# A nanobody against a Flavobacteriaceae DUF4174 protein

The starting design was a nanobody that laid its CDR3 along a strand of the target, a DUF4174 domain-containing protein from Flavobacteriaceae. All structures and binding outcomes here are predictions, with no affinity measurements behind them.

Target: MKLLVAIAAFLMTYTISSQDLATFKWQKRLVVLVSSNWESEPVQEQLNLFDLNKKEIEERELLLIKLSPLSKELKNYGIDKSFKGVLLIGKDGELKSRYNMVVQPSTLFELVDNMPMRQAEIRNRH

Starting nanobody: QVQLVESGGSLVQPGGSLRLSCAASGRTVSDLNMGWFRQAPGKEREFVAAINSPLGTTNYADSAKGRFTLSRDNTKNTVYLQMNSLKPDDTAVYYCAADPVYIELTLPELFAYWGQGTQVTVSS

This is the structural model for those sequences.
Amino acid sequence: MKLLVAIAAFLMTYTISSQDLATFKWQKRLVVLVSSNWESEPVQEQLNLFDLNKKEIEERELLLIKLSPLSKELKNYGIDKSFKGVLLIGKDGELKSRYNMVVQPSTLFELVDNMPMRQAEIRNRH
Amino acid sequence: QVQLVESGGSLVQPGGSLRLSCAASGRTVSDLNMGWFRQAPGKEREFVAAINSPLGTTNYADSAKGRFTLSRDNTKNTVYLQMNSLKPDDTAVYYCAADPVYIELTLPELFAYWGQGTQVTVSS
Repeated sequence: MKLLVAIAAFLMTYTISSQDLATFKWQKRLVVLVSSNWESEPVQEQLNLFDLNKKEIEERELLLIKLSPLSKELKNYGIDKSFKGVLLIGKDGELKSRYNMVVQPSTLFELVDNMPMRQAEIRNRH
Repeated sequence: QVQLVESGGSLVQPGGSLRLSCAASGRTVSDLNMGWFRQAPGKEREFVAAINSPLGTTNYADSAKGRFTLSRDNTKNTVYLQMNSLKPDDTAVYYCAADPVYIELTLPELFAYWGQGTQVTVSS
């Protein structure tokens, strides 16, 4: 059995490099969509619901992010590789909730609107 | 829905320059993560350059760094790829891609919208 075959097979595995989500800490709340099939009907319905609610998402400083279940970023939240769905991450970088697709945007908005930091933001508007 | 139309592909000599354009419709380019990919015959589609929407940060493949420049023109709703010092290895169909959601810009499978491509041929 040749060692070269094992090394070649290992080298064919490419690393899925994701952008560092910590960049958004204290800047944005994150709505992370996790899927291995972006053309599936539940995923497309979820994306459409978010698109229809773009203004409400922007008002709450929510940033939509697509990740593979294999993304290294998910380890930071204790999410295993079998998870597919939607994650809500606060401005503090902490996982606040997770859902199976399809989650209504209003469900996310209600959770965000009950956060103390969000309530302070609302009070500080004109 | 987003539609993307590439233009500017041409035959050019080695060492020459070319500017590719990607005109977007349906969404403002400042609201899109946009990039360029290329595919040579018999090869997989590969990342060239991209810009993300929230930060305006550009990212270039190693083969493009120092030679290619990505820019946006919001008034024309268009993204450009200025390609200088072209080599025969740059010969490919160049595709514009976009997604309104923040994604890993080097992974073509994450982009929802694609143009039809424009041919760049670098030959002596």

Numbering runs sequentially along each chain and follows no antibody scheme. In CDR3, Y102 made backbone hydrogen bonds with target L64 and K66 and packed against Q19, F24, L63 and I65. Target K66 also formed a salt bridge with the binder's D99 and touched V101, I103 and L110, the last of which reached target W38 too.

From CDR2, P54 and L55 rested on target L63 and F24, respectively. In CDR1, R27 and D31 formed salt bridges with D51 and K54 on a target helix. Each mutant was built on, and compared with, the best design so far, the incumbent.

## The target strand and the neighbouring helix

The first mutant carried V101L in CDR3 and was predicted to bind far better. Valine had packed against target L64, I65 and K66, whereas leucine touched L64 and K66. The contacts alone did not explain the gain, though leucine's longer reach and lack of branching next to the backbone may have allowed a better fit. This became the incumbent.

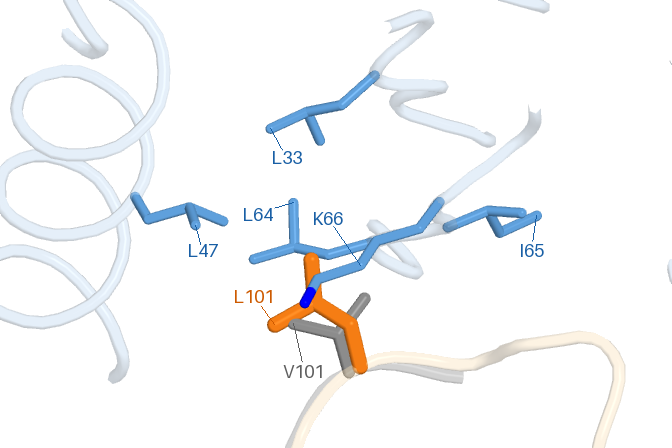
V101L beside target L33, L47 and L64 to K66, with the old side chain gray, the new one orange and target residues blue. In every panel, a dashed line is a polar contact in that particular model; the text counts only contacts that most of the models share.

With L55R in CDR2, predicted binding was worse. Leucine had lain against F24 on a target helix, while arginine found no stable partner in this setting. Losing that hydrophobic contact with nothing in return was the likely cost, and L55 stayed.

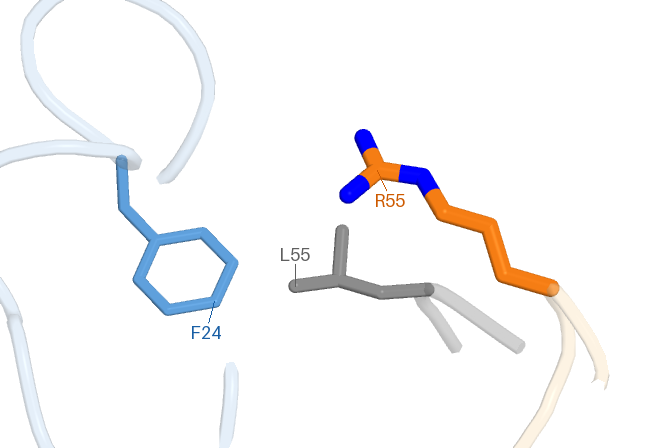
L55R with target F24.

The CDR3 swap A112S left predicted binding essentially unchanged. Alanine had only grazed target K66, and serine's hydroxyl formed a hydrogen bond to it. Such a bond may earn little when water can satisfy both partners. The swap was not kept.

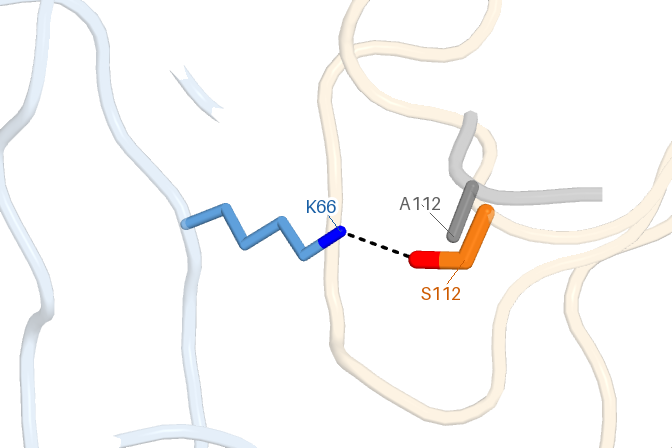
A112S with target K66.

A mutant combining D99W and Y102W, both in CDR3, was predicted to bind far worse. It could not be placed reliably on the target, so its contacts were unknown. It removed the acid that paired with target K66 and enlarged the ring that sat against F24, L63 and I65. Either swap could have been responsible, and both were dropped.

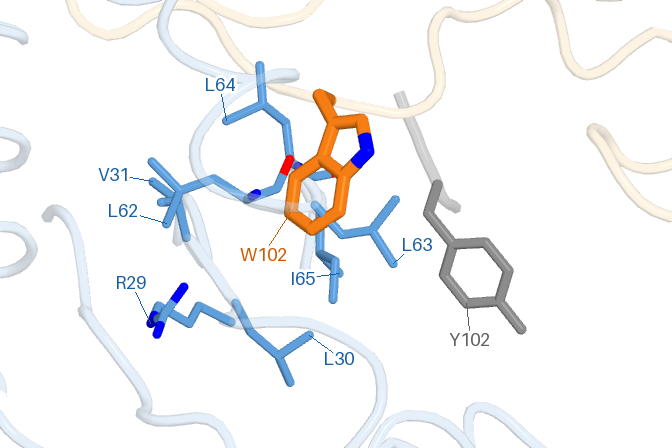
Y102W, with the mutant overlaid on the earlier pose, near target R29 to V31 and L62 to I65.

## CDR1 and CDR2

D31G in CDR1 was predicted to bind worse. The starting salt bridge to target K54 was no longer steady in the incumbent, and glycine made no lasting contact either, so direct contacts offered no explanation. Glycine may have loosened the loop. D31 was retained.

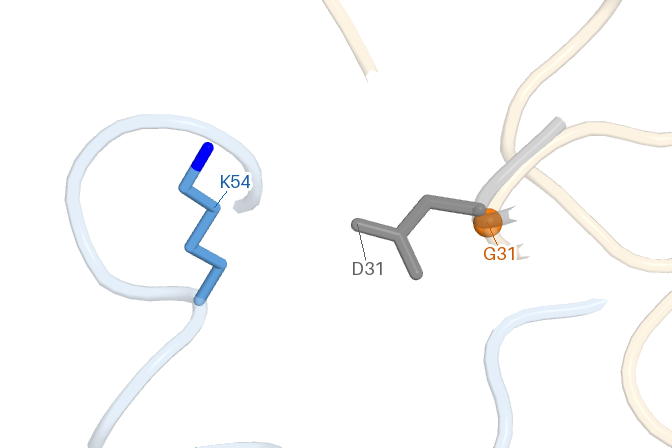
D31G with target K54.

Pairing N33S in CDR1 with P54I in CDR2 made little difference to predicted binding. Neither residue at binder position 33 engaged the target consistently. Isoleucine packed against target L63, which the incumbent's proline only brushed, but the nanobody also shifted. The extra packing brought no net benefit in this pair, and the incumbent stood.

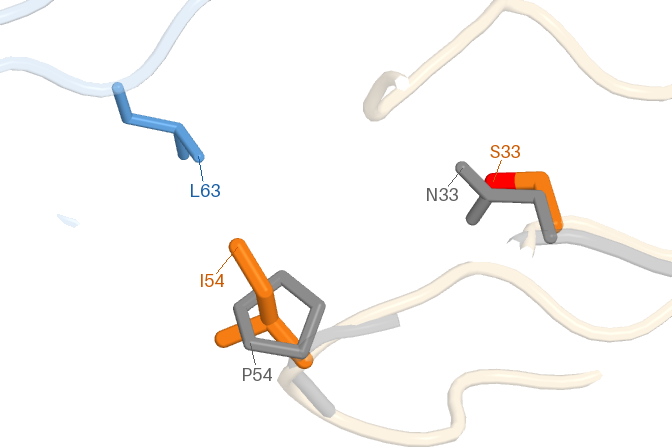
P54I and N33S with target L63.

Two CDR2 swaps, L55G and T57I, together gave a mutant predicted to bind worse. Glycine gave up leucine's contact with target F24, position 57 had no regular partner before or after, and the pose moved. The lost packing was a plausible cause, although the swaps were not separated. Neither was kept.

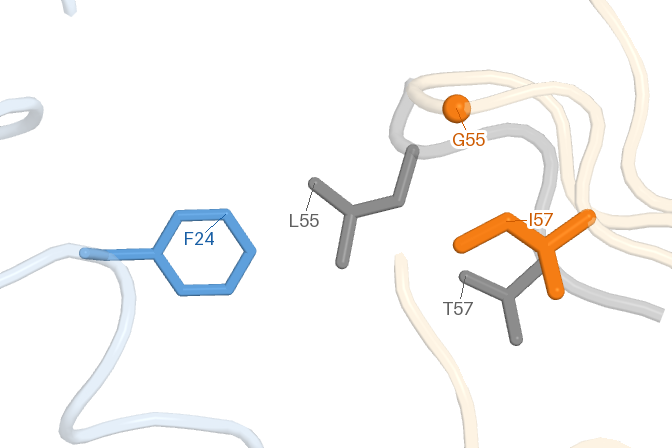
L55G and T57I with target F24.

## Where CDR3 and CDR2 meet the target

Predicted binding became far worse with Y102K in CDR3. Lysine preserved the backbone hydrogen bonds to target L64 and K66 and still touched F24 and I65. It lost L63, however, and the binder's L55 came away from F24. A flexible, charged chain was probably a poor substitute for a broad ring on this hydrophobic patch, so tyrosine stayed.

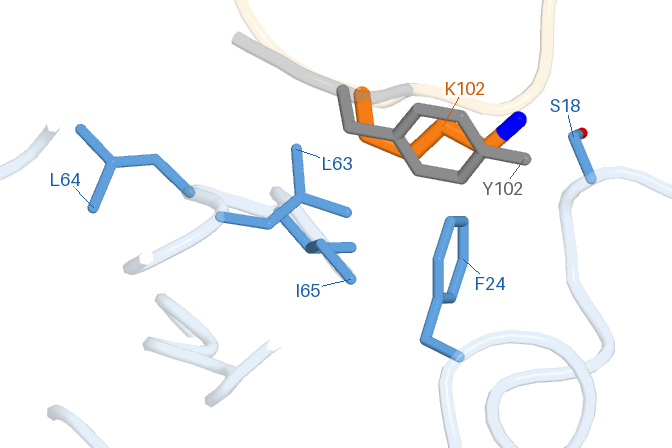
Y102K among target S18, F24, L63, L64 and I65.

The mutant with P54L in CDR2 and Y102I in CDR3 was predicted to bind far worse. The nanobody adopted a different pose, with L54 on target F24 and I102 touching only K66. Position 102 thus lost both its hydrophobic partners and its backbone pairing. That made Y102I the likelier culprit, though it was not tested alone. Both swaps were discarded.

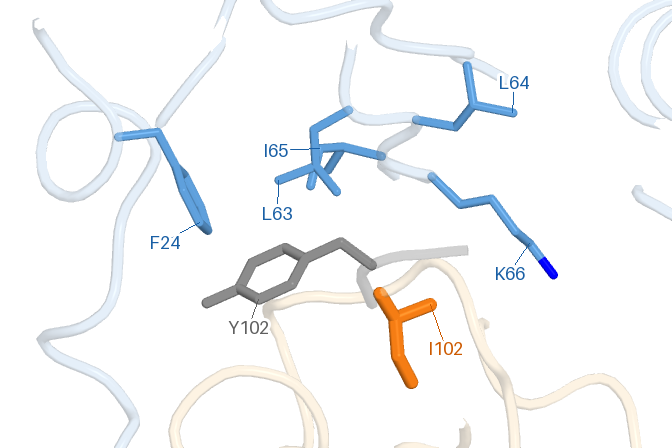
Y102I with target F24 and L63 to K66.

L101I and E104D, combined in CDR3, were also predicted to bind far worse. Isoleucine touched target L64, I65 and K66, as the original valine had. Aspartate hydrogen-bonded to target S17 and packed against Q19, both of which glutamate had merely skimmed. These added contacts did not account for the decline. Restoring a branch next to the backbone at 101 may have hurt, as may shortening the acid at 104. The incumbent held.

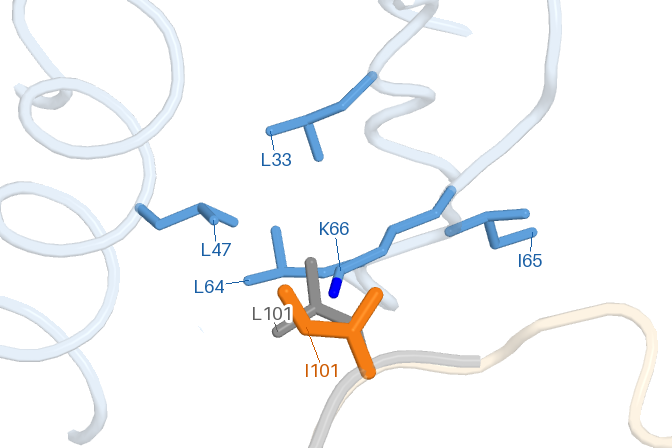
L101I with target L33, L47 and L64 to K66.

Putting phenylalanine in both loops, through L55F and Y102F, led to far worse predicted binding. F55 failed to hold leucine's contact with target F24. F102 kept the backbone bonds and the packing on F24 and I65, but exchanged L63 for L21. The missing hydroxyl, the bulkier residue at 55, or both could have mattered, and the pair was set aside.

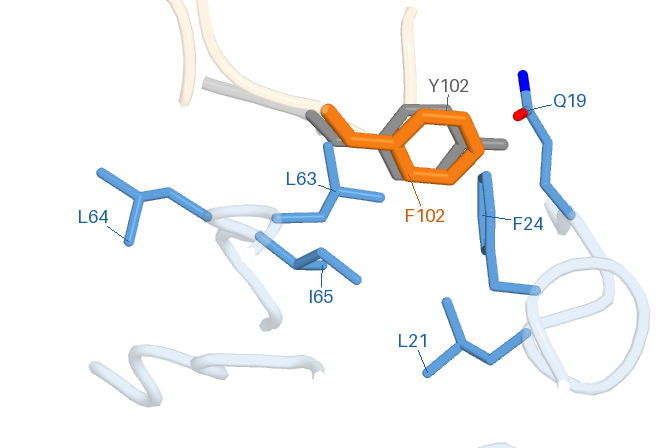
Y102F among target Q19, L21, F24 and L63 to I65.

The single CDR2 swap P54V was predicted to bind better. Where proline had only a glancing contact with target L63, valine packed against F24. A small hydrophobic side chain suited that aromatic ring, and removing proline's backbone constraint may have helped the loop settle. This mutant, carrying V101L and P54V, became the incumbent.

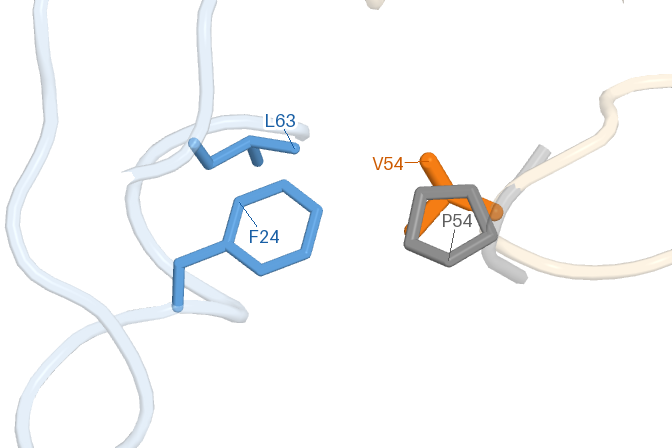
P54V with target F24 and L63.

## CDR3 from D99 to E104

D99Q with E104Q was predicted to bind far worse, and no dependable pose emerged. In the incumbent, D99 had formed the salt bridge with target K66, while E104 only just reached S17. Glutamine can hydrogen-bond but lacks their negative charge, which suggested that at least one of the two acids mattered. Both stayed.

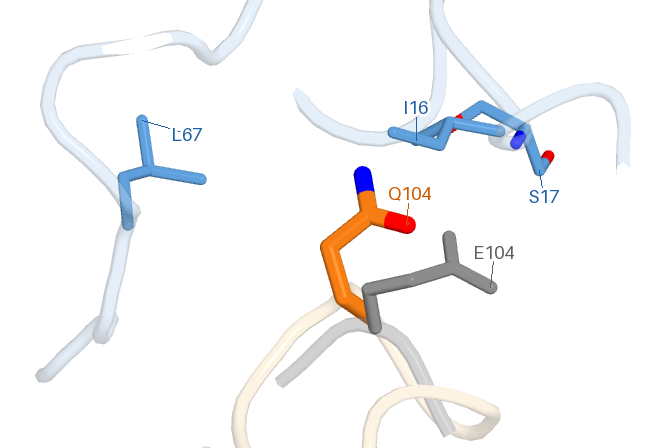
E104Q, with the mutant overlaid on the earlier pose, near target I16, S17 and L67.

Y102G gave far worse predicted binding, again without a trustworthy placement. Glycine removed the whole side chain that had covered target F24, L63 and I65. Its flexibility may also have unsettled the stretch of backbone that paired with the target strand. It was not kept.

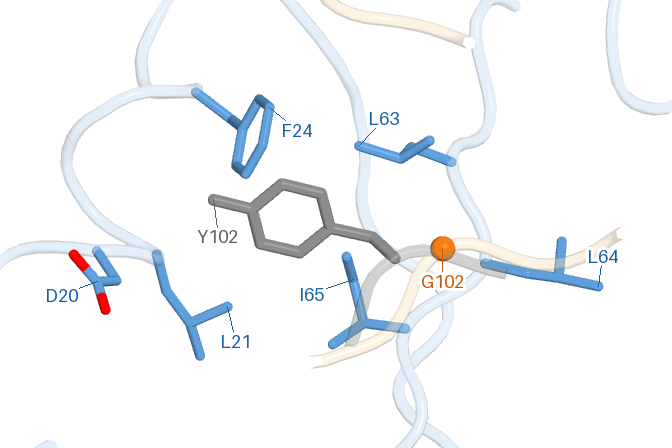
Y102G with target D20, L21, F24 and L63 to I65.

For Y102V, too, the prediction was far worse binding. Valine maintained the backbone bonds and the packing on target L63 and I65, but no longer reached F24. Together with the lysine mutant, this suggested that backbone pairing was not enough without a side chain spanning helix and strand. Y102 remained.

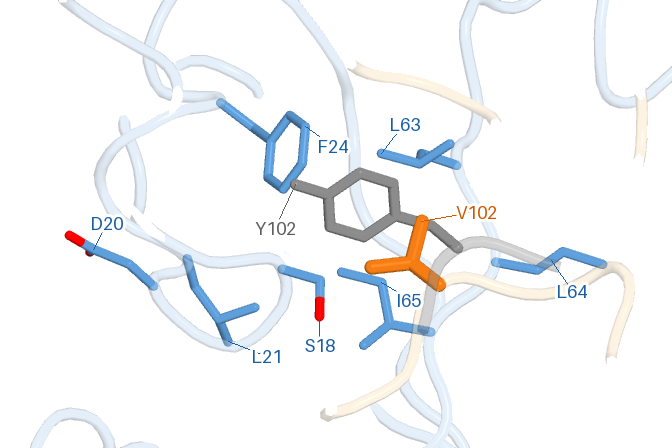
Y102V among target S18, D20, L21, F24 and L63 to I65.

E104L on its own was predicted to bind far worse. Glutamate had made only a faint contact with target S17, whereas leucine packed against Q19 and hydrogen-bonded to it through its backbone. The contacts did not explain the loss. Glutamate may have contributed through longer-range charge effects or by shaping the loop, and it was retained.

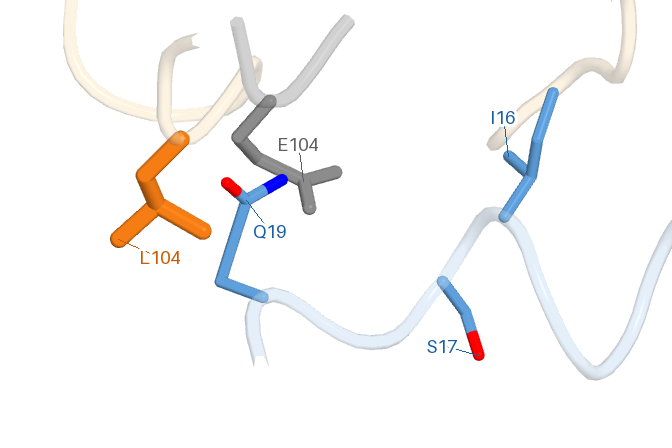
E104L with target I16, S17 and Q19.

## Around target F24

Lengthening the CDR2 side chain with V54L left predicted binding about level. Leucine kept valine's contact with target F24 and added L63. Valine apparently already supplied the useful packing, and it stayed in the incumbent.

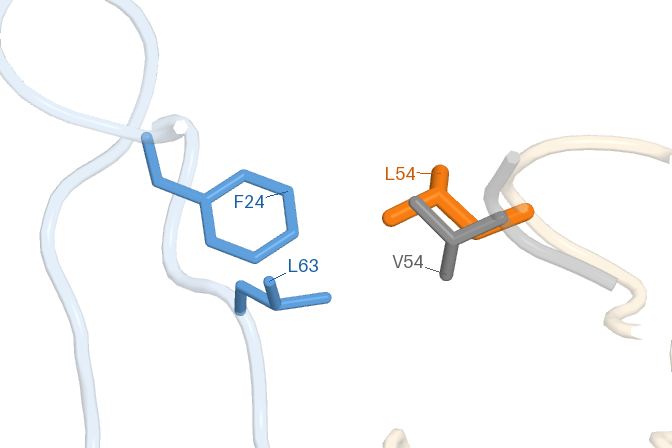
V54L with target F24 and L63.

The mutant combining L55R in CDR2 with A112S in CDR3 was predicted to bind better. Arginine packed on target F24 as leucine had, but also formed a salt bridge with D20 and hydrogen bonds to D20's backbone and to T23. Its long stem and charged tip suited a helix offering both an aromatic ring and polar partners. Serine again turned alanine's light touch on target K66 into a hydrogen bond.

Separately, with proline at 54, L55R had been predicted to bind worse and A112S about the same. V54 may have positioned CDR2 so that arginine could reach the helix, but neither swap was tested alone on that background, so the credit could not be divided. Both were kept.

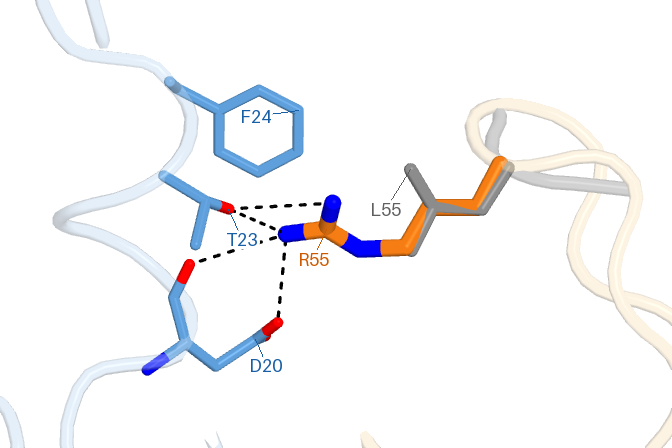
L55R with target D20, T23 and F24.

## What this target wants from a binder

The best design overall carried P54V, L55R, V101L and A112S. It was predicted to bind far better than the starting nanobody, with a confidently modelled interface.

Final nanobody: QVQLVESGGSLVQPGGSLRLSCAASGRTVSDLNMGWFRQAPGKEREFVAAINSVRGTTNYADSAKGRFTLSRDNTKNTVYLQMNSLKPDDTAVYYCAADPLYIELTLPELFSYWGQGTQVTVSS

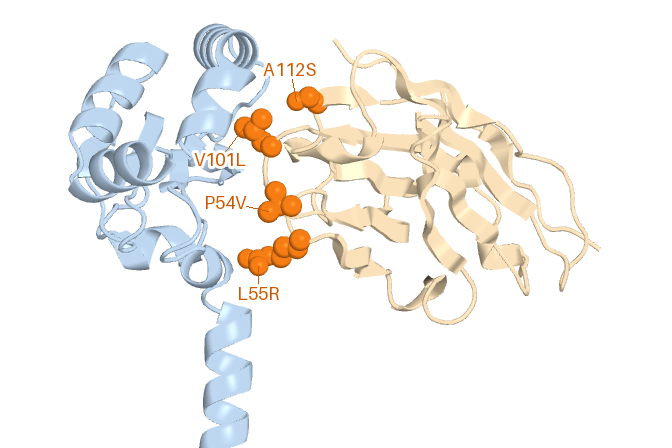
The final complex, with the target pale blue, the binder pale orange and side chains that differ from the start as orange spheres.

The predictions favored a CDR3 paired backbone to backbone with target L64 and K66, with leucine at 101 and tyrosine at 102. In the final model, that tyrosine covered target L21, F24, L63 and I65, and both packed against and hydrogen-bonded to D20. They also favored keeping D99 opposite target K66, although D99 was never changed alone. R27, I103 and L110 held their contacts with target D51, K66 and W38 but were never varied.

In CDR2, the models favored valine or leucine at 54, against target F24. Position 55 appeared to need contact with the same ring, from leucine or, alongside V54 and S112, from an arginine that also reached D20 and T23.

The predictions argued against replacing Y102, since every mutant that did so fared far worse, and against losing the F24 contact at 55. They also favored leaving D31 and E104 in place, however little those residues seemed to touch the target.